Mutating an antibody Fv against a Streptomyces SseB C-terminal domain-containing protein

Target, SseB protein C-terminal domain-containing protein: MDFLSAAGAEFEAAGTVLTARRALASIEGDPPVLFVGVQLASWEESARSAPMEALGRALGAVPVPWPVNLVLLDIAQDPVGDWMLEKVRPFYRREHGA

Starting Fv, numbered sequentially along each chain: VH: EVQLQQSGAELVRPGALVKLSCKASGFTFTFYYIHWVKQRPEQGLEWIGRIYPGKGKSIYDPKFQGKASITADTSSNTAYLQLSSLTSEDTAVYYCARLPPPSTNRGKSYWGQGTSVTVSS VL: DIQMTQSPASLSVSVGETVTITCRASENVYGLLAWYQQKQGKSPQLLVYAGRNLKDGVPSRFSGSGSGTQYSLKINSLQSEDFGNYYCQHLFSKPLITFGGGTKLEIK

Predicted complex (target, then binder):
């Protein structure tokens, strides 16, 4: 099981994540960081905390060799998030059953 | 080296309009937000708004809607703050800045030197 | 909007004392909070980012702590160069960015 599959399963279980994207990047010459961007179903406080917890469980199951930073797409004032929305395809998308 | 170089001090009359500039160097201008912050004499910092030069999109604190207009020129790597209908309340130092984004664990913040605007009758 | 309530508004202390400045957010900001120092006539300078991380070059006598809605900046063994104004600032976008009202730190 790879990390993206583990993260997708945790996001599906949490139920608050619409899409997730990833990008491995170095900002201003820093060591690479794995950015995980999530679009949320809701802006409520509980919806904001659930993806961090889900990501933590995925990292516990399948470690990766980079630091991992969560980006809350659409709601943080964050140019990495804007770039991910524009340029990166999701690795996870919540299935629309209802 | 990252630098934000601001335009010089302004002395203006009430009711006038002023346009302040902030020239960026040492980084990819279209990738970062440029924020504008107001500081009245002996007062704290007030966030005015910011622009994302790569998209040309600006967002403002509602207090500054209609007062402030933030634009950028990507050919000159320069952000602008325009203030209209000036009153004595607009007398302040105005900073442009790159503020730390939430997605990075790196503490990088770059501020211009500030532009003093004095509105006097 | 996230409101930032900073206290105290001013503080007069002696060199060598330990001071604590607090910032209360009206909503959970999940540690996404910065602290700035501003000396007279100068631009603000970042001290702490993401709640507790010291910017490179900031003396270890400074520390940030807190979680949820309550955050603090602590200065151990205050030095004469530490007086000035201190501001907190949250890093979220959707409430709009706000700064705390500031704390003026004066040498007694």
């Amino acid at each position: 099981m790879d990390f993206l599959s583990a993260a997708g399963a945790e996001f599906e279980a949490a139920g608050t994540v619409l899409t997730a994207r990833r990008a491995l990047a170095s900002i201003e010459g820093d060591p690479p960081v794995l950015f995980v961007g999530v679009q949320l179903a809701s802006w409520e406080e509980s919806a904001r905390s659930a993806p961090m917890e889900a990501l933590g469980r995925a990292l516990g199951a399948v470690p990766v060799p980079w630091p991992v930073n969560l980006v809350l797409l659409d709601i943080a004032q964050d140019p990495v998030g804007d770039w991910m929305l524009e340029k990166v395809r999701p690795f996870y998308r919540r299935e629309h059953g209802a | 080296e990252v630098q934000l170089q601001q335009s010089g001090a302004e002395l203006v009359r009430p009711g006038a309009l002023v346009k302040l500039s902030c020239k960026a160097s040492g980084f990819t201008f279209t990738f970062y937000y440029i924020h504008w912050v107001k500081q009245r004499p002996e007062q704290g910092l007030e966030w005015i708004g910011r622009i994302y030069p790569g998209k040309g999109k600006s967002i403002y604190d509602p207090k500054f809607q209609g007062k402030a207009s933030i634009t950028a020129d990507t050919s000159s790597n320069t952000a602008y703050l325009q203030l209209s209908s000036l009153t004595s309340e607009d007398t302040a130092v105005y900073y442009c800045a790159r503020l730390p984004p939430p997605s990075t664990n790196r503490g990088k913040s770059y501020w211009g030197q500030g532009t003093s605007v004095t509105v006097s009758s | 909007d996230i409101q930032m309530t900073q206290s105290p508004a001013s503080l007069s202390v002696s060199v060598g004392e330990t001071v604590t400045i607090t910032c209360r957010a009206s909503e959970n900001v999940y540690g996404l909070l910065a602290w700035y120092q501003q000396k007279q006539g100068k631009s603000p300078q970042l001290l702490v980012y993401a709640g507790r991380n010291l910017k490179d070059g900031v003396p270890s006598r400074f520390s940030g702590s807190g979680s949820g809605t309550q955050y603090s900046l602590k200065i151990n063994s205050l030095q004469s160069e530490d007086f000035g104004n201190y501001y907190c600032q949250h890093l979220f976008s959707k409430p709009l960015i706000t700064f705390g009202g500031g704390t003026k730190l004066e040498i007694k």

Every structure and every effect on binding described here was predicted by computation rather than measured.

Round 1. The first mutations were VH Y32F + VL S93G. The tyrosine had hydrogen-bonded to target E28, and the serine to the backbone of target I75. The variant was a better predicted binder and became the parent sequence. VH F32 lay against target I27 and E28, VL G93 only grazed target I75, and VL F92 reached target L72. Added nonpolar contact may have outweighed the lost hydrogen bonds.

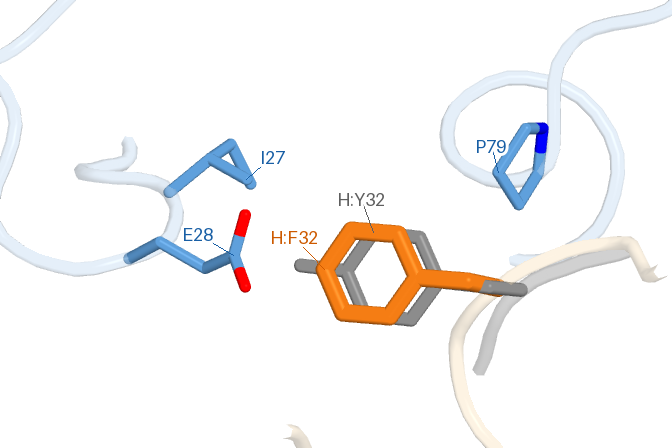
VH Y32F beside target I27, E28 and P79, with the old side chain gray, the new one orange and target residues blue. In every panel, a dashed line is a polar contact in that particular model; the text counts only contacts that most of the models share.

Round 2. VH Y33L+R50Y+P102H + VL G93W came next. VH Y33 had covered target Q77–P79 and hydrogen-bonded to target D82 and the D78 backbone. VH R50 had bonded to target Q77, VH P102 had touched target D78, and VL G93 had skimmed target I75. The set was predicted to be very harmful and was dropped. No reliable pose emerged, perhaps because several neighboring hydrogen bonds were removed together.

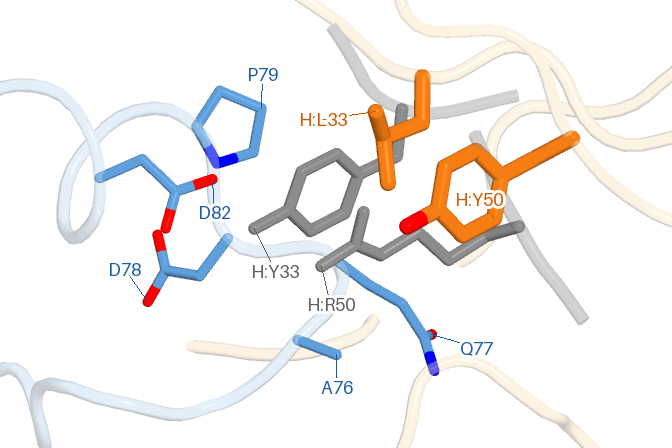
VH Y33L+R50Y with target A76–P79 and D82.

Round 3. VH R98Y + VL P95F replaced an arginine salt-bridged to target E28 and a proline whose backbone bonded to target Q77. The pair was expected to reduce affinity, so the parent sequence stayed. VH Y98 made no lasting contact, and VL F95 merely brushed target Q77. VH S103 also lost contacts, and new backbone bonds from VL L91 and G93 apparently did not compensate.

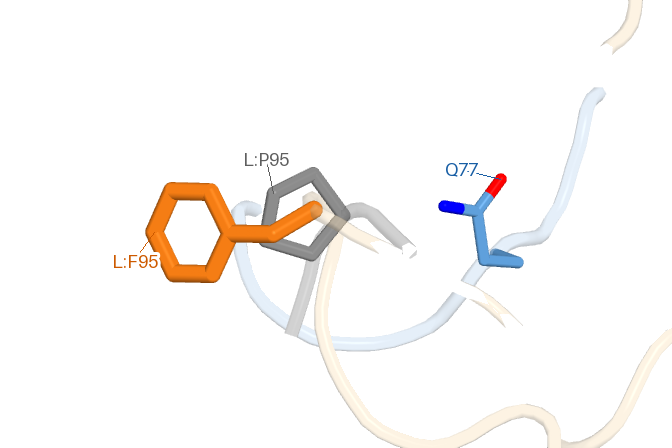
VL P95F near target Q77, with the old binder overlaid on the new pose.

Round 4. In VH Y33R+K108R + VL K94F+P95V, the tyrosine had bonded to target D78 and D82, and VH K108 had paired with target E28 and D30. VL K94 had made only faint contacts, while the proline had bonded to target Q77. This was a poorer predicted binder and was set aside. VH R33 formed a salt bridge with target D82, VH R108 kept both bridges, and VL F94 met target W43 and I75. Losing the bonds to target D78 and Q77 may have cost more than these supplied.

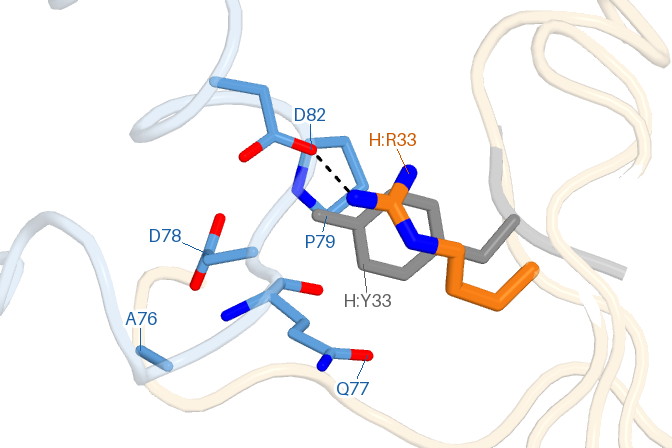
VH Y33R with target A76–P79 and D82.

Round 5. VH G54S+K57R+K108R + VL F92Y changed two residues without steady contacts, the lysine bridging target E28 and D30, and the phenylalanine against target L72. The combination was expected to enhance affinity and became the parent sequence. VH R108 kept both bridges and added a bond to the target E28 backbone, while VL Y92 kept target L72 and hydrogen-bonded to target R48. VH S54 and R57 made little or no contact. The extra bonding capacity of guanidinium and hydroxyl groups plausibly helped, though no mutation was isolated.

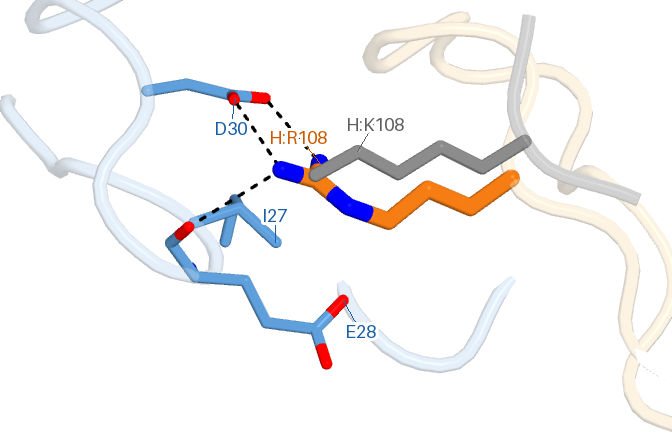
VH K108R with target I27, E28 and D30.

Round 6. VH Y33M+N105K altered the tyrosine bonded to target D78 and D82 and an asparagine just reaching target D30. Expected to be a much weaker binder, the variant was discarded. VH M33 still covered target A76–P79, and VH K105 touched target N69. Both tyrosine hydrogen bonds were gone, suggesting that filling this space was not enough.

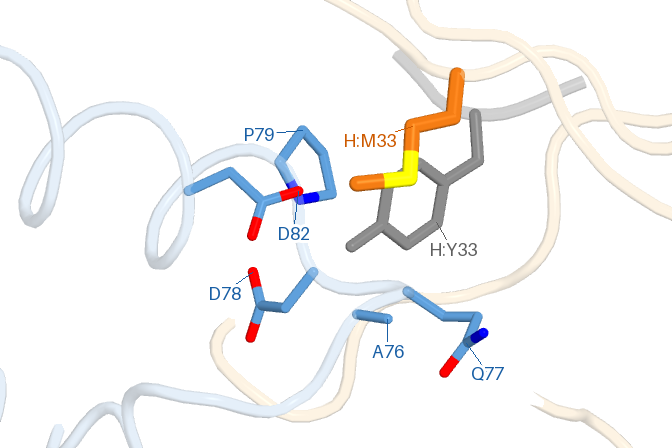
VH Y33M with target A76–P79 and D82.

Round 7. VH F32Y+R108K restored two starting residues. The phenylalanine had rested on target I27 and E28, and the arginine had held target E28 and D30. The reversal was predicted to be very harmful and was not kept. The complex could not be placed reliably, so contacts offered no explanation.

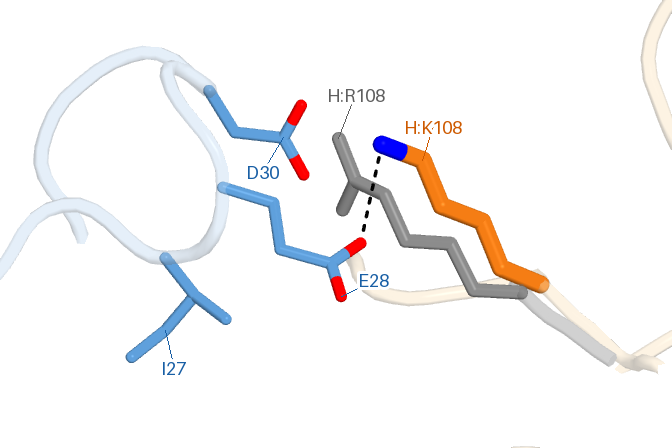
VH R108K with target I27, E28 and D30.

Round 8. VH S103T + VL L96A changed a serine that touched target F35 and bonded to target N69 and D78, plus a leucine with no stable target contact. The result was a poorer predicted binder, and the parent sequence stood. VH T103 kept the serine's interactions and also reached target V71, while VL A96 remained unengaged. These contacts did not explain the decline.

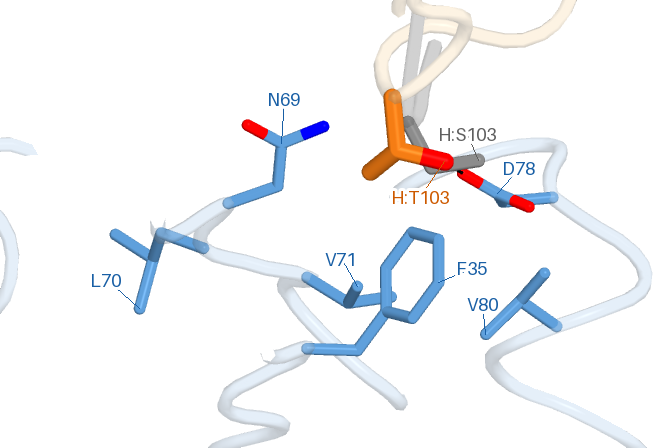
VH S103T with target F35, N69, V71 and D78.

Round 9. VH N105Y+R108Y replaced the asparagine grazing target D30 and the arginine bridging target E28 and D30. The mutations were expected to reduce affinity sharply and were dropped. VH Y105 leaned on target D30 and V33, but VH Y108 offered only a hydrogen bond to target D30. A neutral ring probably suited this acidic loop less than a positive charge did.

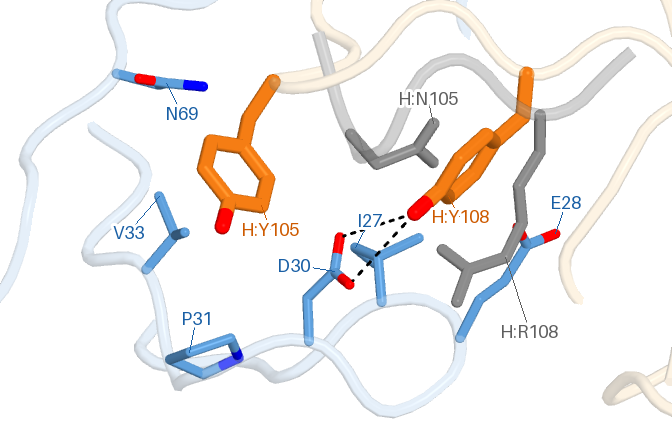
VH N105Y+R108Y with target E28, D30 and V33.

Round 10. VH Y33V + VL P95L exchanged the tyrosine bonded to target D78 and D82 and the proline bonded to target Q77. The variant, a far poorer predicted binder, was rejected. No dependable pose was found. Valine lacks tyrosine's reach and hydroxyl, which may have contributed.

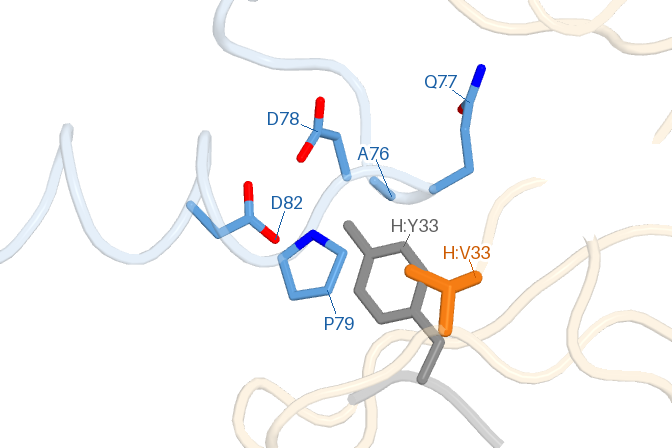
VH Y33V with target A76–P79 and D82.

Round 11. VH Y33I+R98H+R108K + VL G93W changed that same tyrosine, both arginines paired with target E28, and the glycine near target I75. Together they were predicted to be very harmful, leaving the parent sequence in place. The binding geometry was uncertain, though disturbing the polar contacts to both acidic patches was a plausible cause.

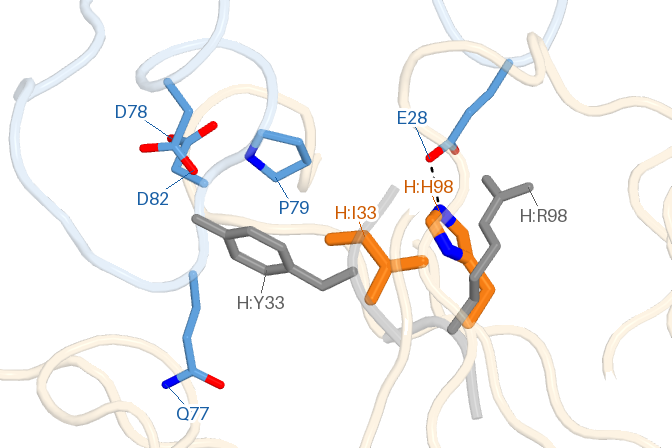
VH Y33I+R98H with target E28, Q77–P79 and D82.

Round 12. VH F31W+Y52H+R98G+S103Y replaced residues that had, respectively, brushed target P79, rested on target D82, paired with target E28, and bonded to target N69 and D78. This was expected to be a much weaker binder and was discarded. No trustworthy pose resulted. The lost charge or crowding by VH Y103 could have been responsible.

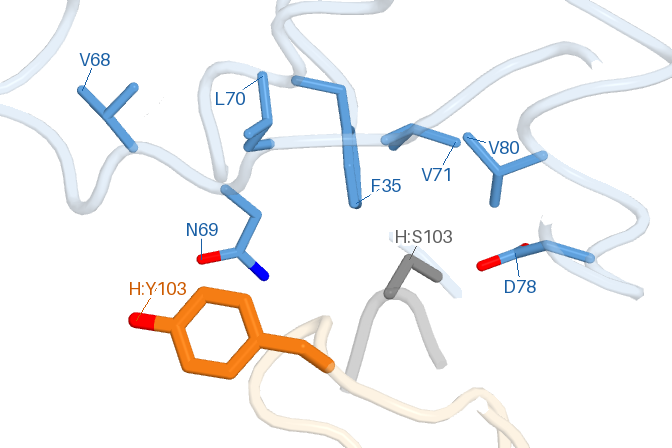
VH S103Y near target F35, N69, D78 and V80, with the variant overlaid on the earlier design's pose.

Round 13. VH F32L+P101G removed the ring against target I27 and E28 and a proline against target D78. A large reduction in affinity was expected, and neither mutation was kept. VH L32 only skimmed target P79, and VH G101 had no persistent contact. Leucine may have been a poor substitute for the flat ring, and glycine may have loosened the loop.

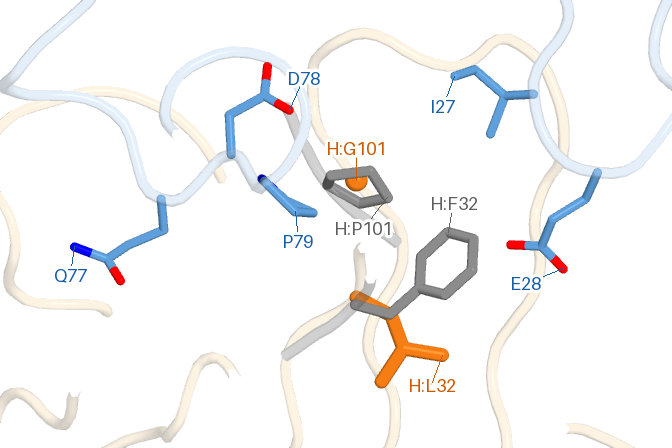
VH F32L+P101G with target I27, E28 and Q77–P79.

Round 14. VH K55S+P101S replaced a lysine salt-bridged to target E86 and the proline against target D78. The pair was predicted to be helpful, giving a new parent sequence. VH S101 settled against target P79, and VH F31 against target P79 and V80. VH S55 hardly reached target E86, but VH Y52 now hydrogen-bonded to it. A closer fit along this helix seemingly outweighed the lost bridge and lost bonds to target N69 and the E28 backbone.

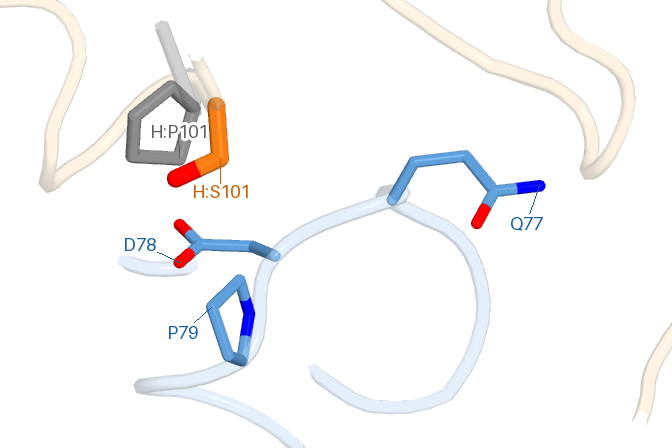
VH P101S with target Q77, D78 and P79.

Round 15. VH Y33K+S101A+P102N + VL N28F altered the tyrosine bonded to target D78 and D82, residues touching target P79 and D78, and an asparagine grazing target E45. The variant was a far poorer predicted binder and was dropped. VH K33 paired with target D82 but lacked the bond to target D78, and VH N102 disengaged. VH A101 and VL F28 kept their predecessors' contacts. Losses around target D78, along with bonds lost by VH R50, Y52 and R57, probably mattered.

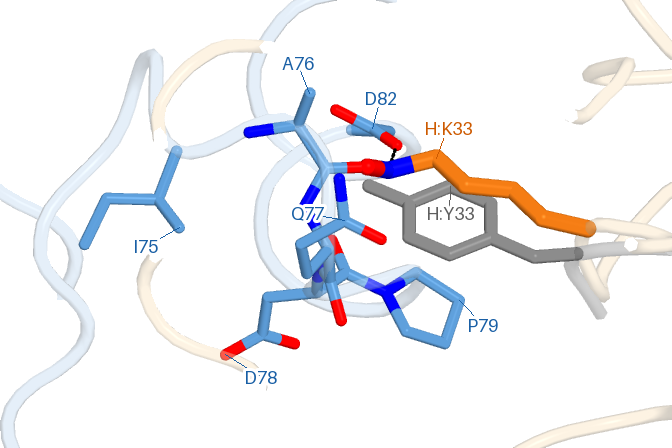
VH Y33K with target I75–P79 and D82.

Round 16. VH F32L+S54G changed the ring on target I27 and E28 and a serine that by then hydrogen-bonded to target E86. The mutations were predicted to be very harmful and were not retained. VH L32 made only glancing contacts and VH G54 no steady ones, while VH Y52 and R57 lost their bonds to target E86 and D82. The hold on both the acidic loop and the helix had likely loosened.

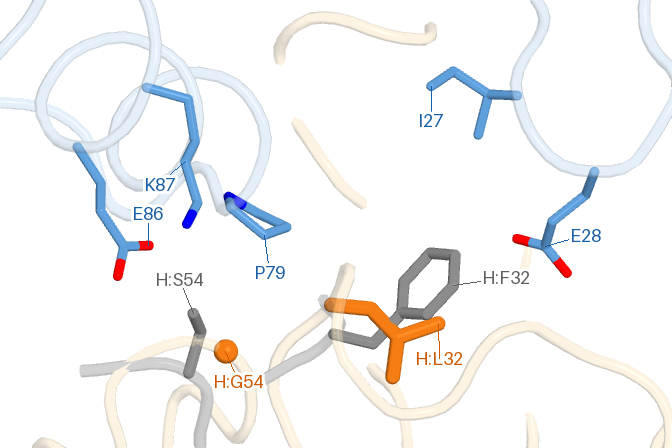
VH F32L+S54G with target I27, E28, P79 and E86.

The best design came from round 14 and was a far better predicted binder than the start, with moderate confidence in its modelled interface. It carried VH Y32F+G54S+K55S+K57R+P101S+K108R + VL F92Y+S93G.

Final sequence: VH: EVQLQQSGAELVRPGALVKLSCKASGFTFTFFYIHWVKQRPEQGLEWIGRIYPSSGRSIYDPKFQGKASITADTSSNTAYLQLSSLTSEDTAVYYCARLPSPSTNRGRSYWGQGTSVTVSS VL: DIQMTQSPASLSVSVGETVTITCRASENVYGLLAWYQQKQGKSPQLLVYAGRNLKDGVPSRFSGSGSGTQYSLKINSLQSEDFGNYYCQHLYGKPLITFGGGTKLEIK

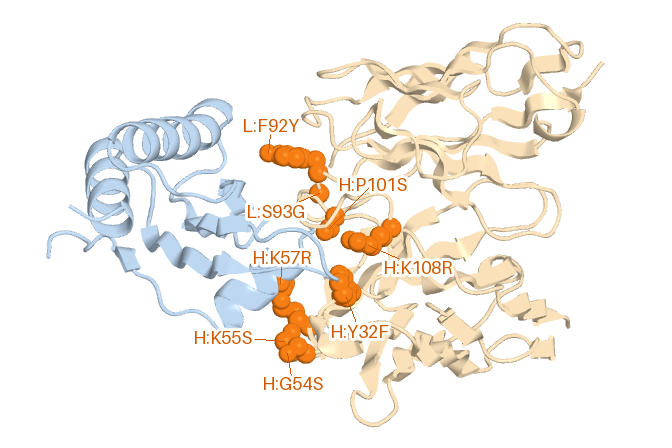
The final complex, with the target pale blue, the binder pale orange and side chains that differ from the start as orange spheres.

The predictions favored a binder that engaged two acidic patches, mainly through VH. At target E28 and D30, they favored positive side chains, supplied by VH R98, R106 and R108, with the ring of VH F32 against target I27. Along target Q77–E86, they favored tyrosine at VH 33 for both surface contact and hydrogen bonds, VH R50 and R57 opposite target D82, and the hydroxyls of VH Y52 and S54 at target E86. VH F31 covered nonpolar target P79, V80 and W83, small serines fitted at VH 101 and 103, and VL Y92 bonded to target R48.

The predictions disfavored variants that replaced VH Y33, removed the charge at VH 98 or 108, put leucine at VH 32, enlarged VH S103, replaced VL P95 or put tryptophan at VL 93. Every round combined mutations, so these preferences at single positions remained inferences.